A binder for this site on the DUF5615 family PIN-like protein from an Anaerolineae bacterium faced a mixed chemical problem. The largely helical surface presented two adjacent phenylalanines among glutamates, glutamines and an aspartate, so covering its nonpolar groups risked stripping water from polar neighbours that would then need new partners. All structures and binding outcomes described here came from a structure prediction model, and none was measured.

Target sequence: MALKFYLDTHIAKAVAYQLRQHNIEVIRCEEVNMAAASDEAHLTYATDNGCIMVTQDDDFLILAARWQAQGKQHQGLFFVPPHLQGSAQISHIVEQIQFFVEAEQQTLDVDTDIVNQVLYL

Starting sequence of the 69-residue minibinder: LEHWRRFIREVNAEPRLTPAQIKRLKRLAFKRFLKVLPPSPYMSEAEYERESQKAFDVLMAAVRETIAQ

Computed backbone of the complex, before any changes:
Amino acid sequence: MALKFYLDTHIAKAVAYQLRQHNIEVIRCEEVNMAAASDEAHLTYATDNGCIMVTQDDDFLILAARWQAQGKQHQGLFFVPPHLQGSAQISHIVEQIQFFVEAEQQTLDVDTDIVNQVLYL
Amino acid sequence: LEHWRRFIREVNAEPRLTPAQIKRLKRLAFKRFLKVLPPSPYMSEAEYERESQKAFDVLMAAVRETIAQ
């Protein structure tokens, strides 16, 4: 099962372009008309579409903790340090996602390693 | 990322390892390389290279130990 990603508005569009060049499935929230949506709507959309949420907004950390307290499941959340900007953000996110995608082909257990997990990139 | 890829190649090419041993070693490698990823804004490229090489060396020692058993 291939990993799939959903990017919030703070993640540079070039991240999506580079991931797609590596044949990695990714959705930009702008592409599905979700740019103005609430945090809960974003996490719900990502979850319903089998996507790992990728964000720099710490409000998603609060939301993920709330979902866990309610017994509500998400498909993974990758938190990107907010200070990463520009080309440094792009290369960092792309390299980290490549590591997880390669690991998925080798040894990664999605249910243990990704589902309901918050991973700090 | 290069040390992770190199380790995978080494394990897959090693005729003395069983499929179960390969699976276990790959799982160990995933967990160890996950800790080496450079999350800190203060980690230099040289520090990242050192920690990545160190992880690779520890993992190769685990391969040699597994073969010896």

Substitutions were made in the binder one at a time. Each design was compared with the working design, meaning the best found up to that point, which was initially the starting sequence.

L34A, in the binder's second helix, left predicted affinity about the same. Leucine had touched target F99 and F100, whereas alanine reached only F99. The leucine's contact with F100 apparently contributed little, perhaps because binder F30 also covered that ring. Leucine was retained.

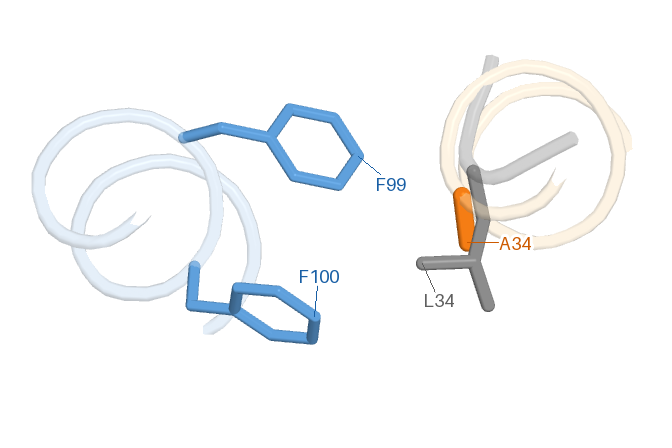
L34A beside target F99 and F100, with the old side chain in gray, the new one in orange and target residues in blue. Only one of the repeated predictions is pictured each time, with dashes for its possible hydrogen bonds; the text follows the consensus of the predictions, so the two can differ.

R5G, in the first helix, caused a large predicted loss. Arginine had lain against target E102 and formed a salt bridge with it, while glycine made no lasting contact with the target. Removal of the charge pair was a likely cause, although glycine also tends to destabilize helices, and this design could not separate the two effects.

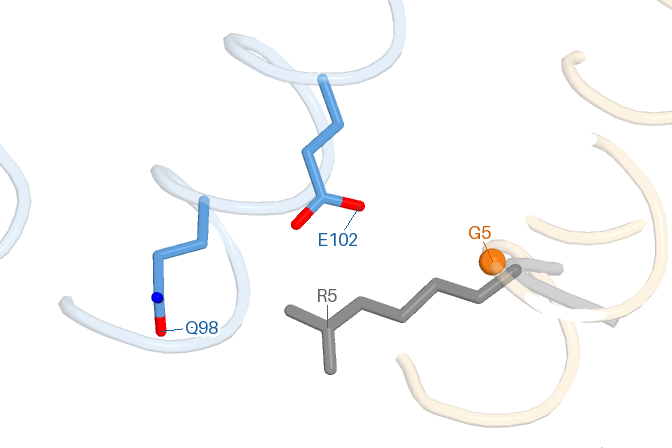
R5G, with target Q98 and E102.

F30Q, in the second helix, was expected to be a much weaker binder. The phenylalanine had sat amid target F99, F100, A103, T107, L108 and D113. With glutamine, the model could not place the binder reliably. A smaller, polar side chain was probably a poor replacement for a ring that covered so much nonpolar surface.

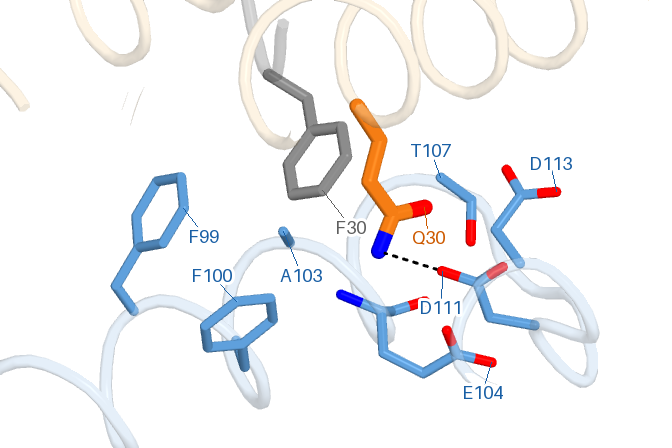
F30Q, with target F99, F100, A103, E104, T107, D111 and D113.

With K26H, also in the second helix, predicted affinity was lower. Lysine had hydrogen-bonded to target Q106 and rested against T107. Histidine touched both residues but made no hydrogen bond, and binder W4 lost its contact with Q106. The long, flexible lysine seemed better able to bring a donor to this polar edge than the shorter ring. The starting sequence remained the working design.

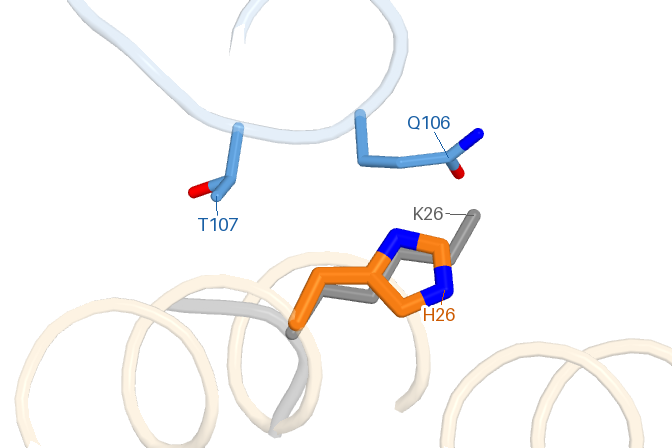
K26H, with target Q106 and T107.

L34R produced a predicted gain. Arginine preserved the leucine's contacts with target F99 and F100 and added a hydrogen bond to the backbone of target Y120, in a strand. Elsewhere, binder K26 settled against Q106 and binder P41 against L84, while binder F30 lost contact with T107 and D113. Arginine's aliphatic stem can lie along aromatic rings while its tip donates to a carbonyl. Since shortening this residue to alanine had changed little, the new polar reach was the more plausible source of the gain. L34R entered the working design.

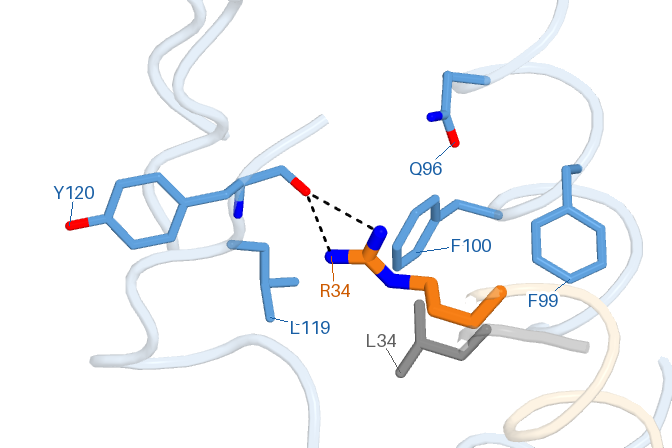
L34R, with target Q96, F99, F100, L119 and Y120.

Predicted affinity was far lower for W4L, in the first helix. Tryptophan had contacted target F99 and A103 and hydrogen-bonded to E102. The leucine design yielded no trustworthy binding geometry, so its contacts could not be read. Leucine is hydrophobic but lacks the broad ring and NH donor of an indole, which suggested that hydrophobicity alone was insufficient here. Tryptophan was kept.

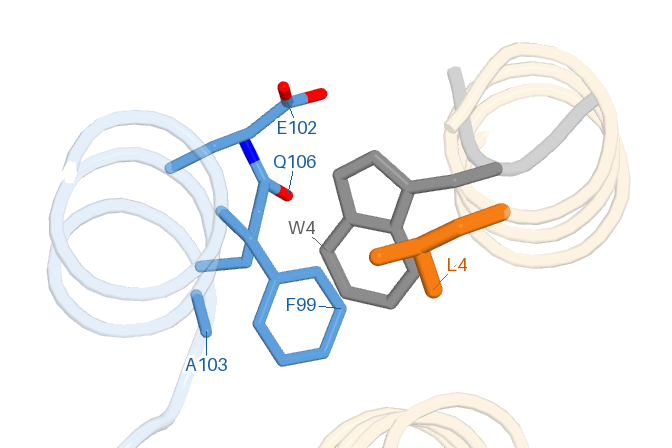
W4L, with target F99, E102, A103 and Q106.

P38Q, late in the second helix, was expected to be a stronger binder than the working design. Proline had only grazed target H92 and Q96, whereas glutamine hydrogen-bonded to the backbone of Y120, the residue already engaged by binder R34. Binder P39 gained contact with H92, and P41 lost contact with L84. The amide probably helped by pairing with exposed backbone, although removing a proline may also have eased the local conformation. The working design became L34R/P38Q.

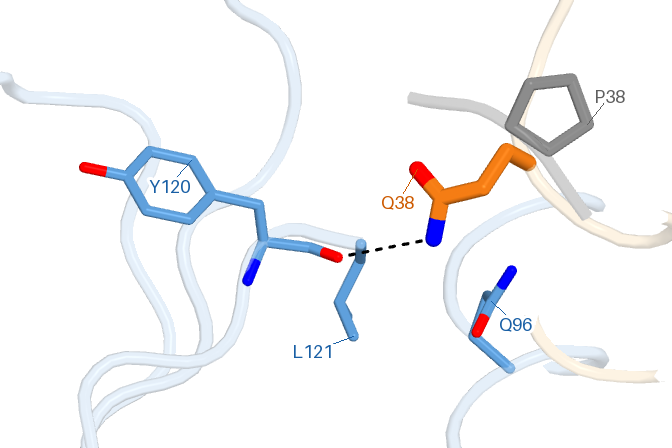
P38Q, with target Q96, Y120 and L121.

N12D, in the first helix, made no appreciable difference to predicted affinity. Asparagine and aspartate both merely brushed target Q106, so the added negative charge apparently had little to act on. The substitution was not adopted.

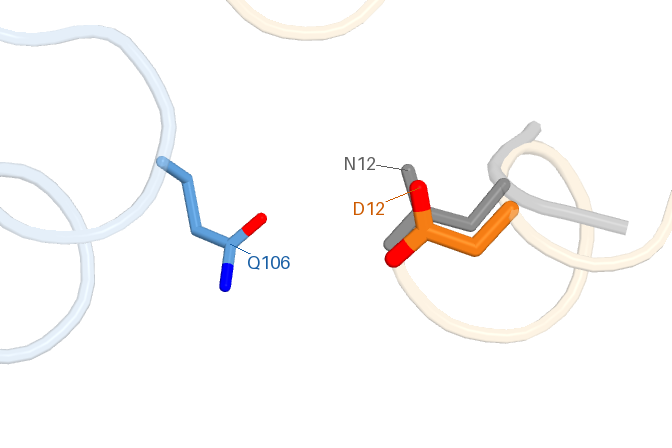
N12D, with target Q106.

S40K, at the end of the second helix, scored level with the working design in the predictions. Neither serine nor lysine engaged the target consistently. Neighbouring binder P39 picked up a contact with target L84, but without evident benefit, and serine stayed.

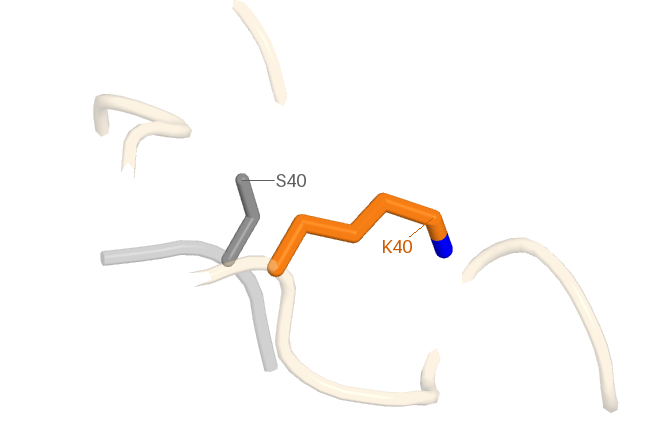
S40K, with no target residue near enough to be drawn.

Predicted affinity was higher with P39E, in the same stretch of helix. Proline had rested against target H92, yet glutamate made no persistent target contact. The changes lay nearby: binder P41 gained contacts with L84 and H92, and binder L37 gained one with E95 while losing a backbone hydrogen bond to Q96. The glutamate's own contacts therefore did not explain the result. Replacing the rigid proline may have let this segment settle differently against the target. The working design became L34R/P38Q/P39E.

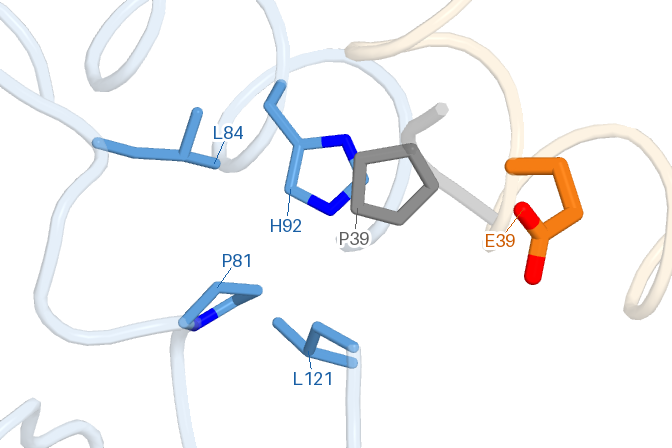
P39E, with target P81, L84, H92 and L121.

A61R, in the third helix, gave neither a predicted gain nor a loss. Both side chains stayed clear of the target, which probably explained why the extra size and charge mattered so little. Alanine was retained.

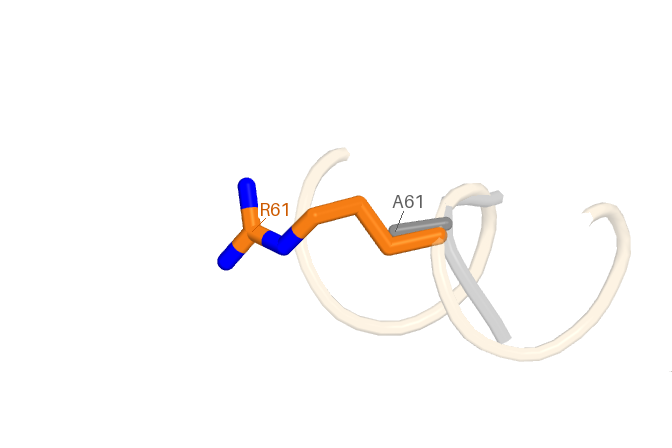
A61R, with no target residue near enough to be drawn.

N12D, tried again on the updated working design, once more left predicted affinity essentially unchanged. Contact with target Q106 remained marginal for either residue, and the substitution was set aside.

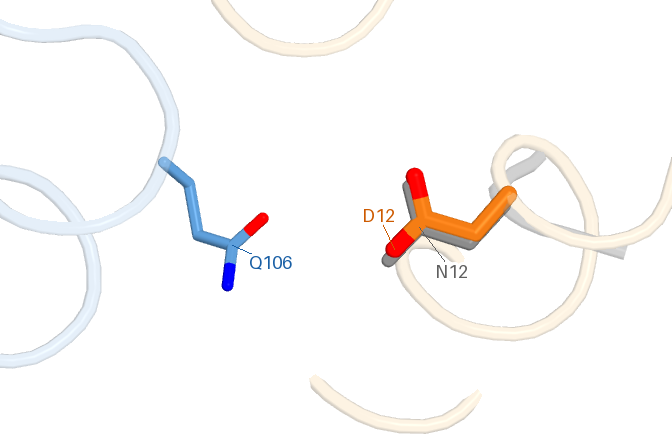
N12D, with target Q106.

L1I, at the binder's N-terminus, was expected to bind about as well as the working design. Leucine by then touched target E95 and F99 and made a backbone hydrogen bond to E95. Isoleucine kept these interactions and also reached Q98, while binder W4 regained contact with Q106. The two isomers seemed to serve equally well, and leucine was kept.

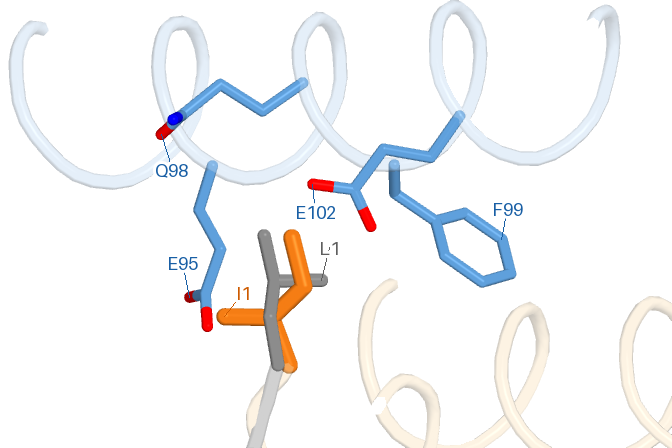
L1I, with target E95, Q98, F99 and E102.

For N12H, predicted affinity was likewise similar. Histidine, like asparagine, only skimmed target Q106. Binder W4 gained contact with Q106 and binder K26 hydrogen-bonded to its backbone, but these shifts did not justify a change of working design. Together with N12D, this suggested that position 12 lay too far toward the rim to matter much.

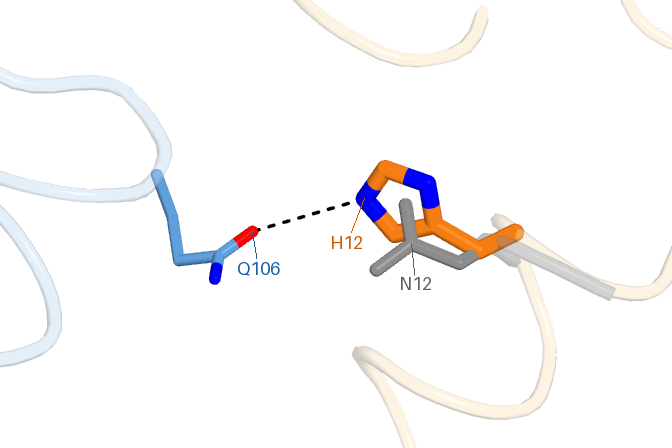
N12H, with target Q106.

W4R scored far below the working design in predicted affinity. Arginine still touched target F99 and A103 but lost the tryptophan's hydrogen bond to E102, despite carrying a complementary charge. Binder R5 also ceased to lie against E102, and binder K26 against Q106. Taken with W4L, the result implied that this position needed the indole's combination of a flat, rigid surface and a well-placed donor. Tryptophan again stayed.

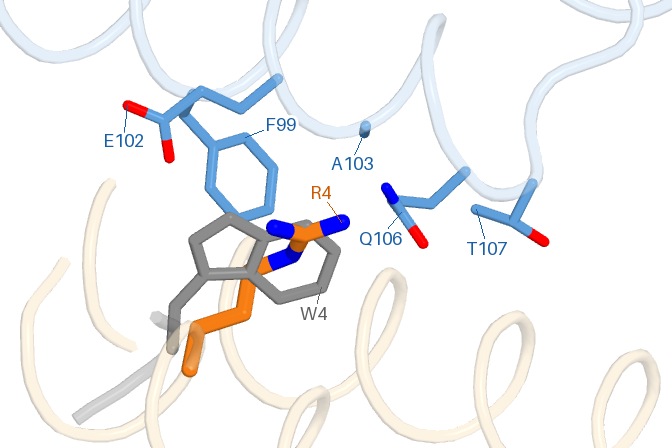
W4R, with target F99, E102, A103, Q106 and T107.

I8H, in the first helix, had little effect on predicted affinity. Histidine lay against target Q106 as isoleucine had, suggesting that this contact tolerated either an aliphatic or a polar aromatic side chain. It was not carried forward.

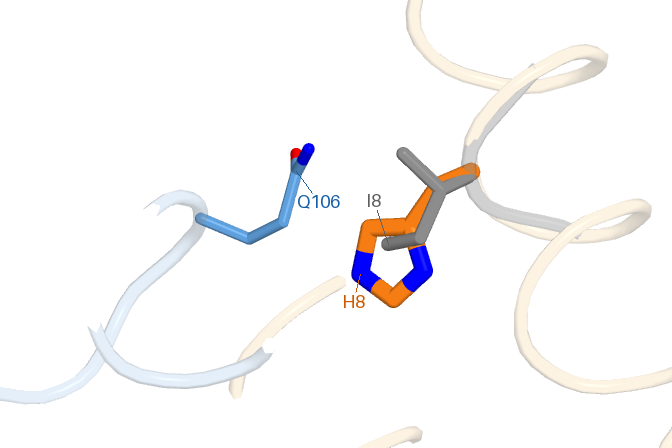
I8H, with target Q106.

The best design overall was L34R/P38Q/P39E. It was expected to be a far stronger binder than the starting design, and its interface was modelled with confidence.

Final sequence: LEHWRRFIREVNAEPRLTPAQIKRLKRLAFKRFRKVLQESPYMSEAEYERESQKAFDVLMAAVRETIAQ

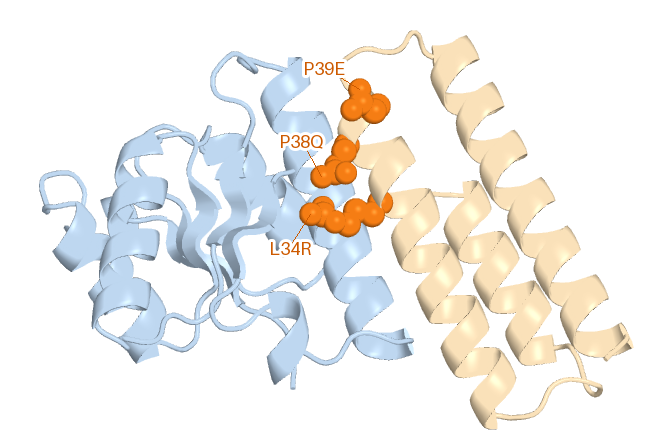
The final complex, with the target in pale blue, the binder in pale orange and the side chains that differ from the start as orange spheres.

The predictions favored a binder with large aromatic side chains at the centre of the site: W4 against target F99 and A103, donating a hydrogen bond to E102, and F30 against F99, F100, A103 and L108. Around them, they favored long polar residues with specific partners, namely R5 for target E102, K26 for Q106, and R34 and Q38 for the backbone of Y120. Glutamate was preferred to proline at position 39, apparently for indirect reasons. Binder F33 and L37 also covered F99, and R27 paired with D113, but these positions were not varied. The substitutions tried at positions 1, 8, 12, 40 and 61 offered no predicted advantage. The changes to avoid were those that replaced either central aromatic with a nonaromatic residue, removed the arginine facing E102, or gave up the hydrogen bond to Q106.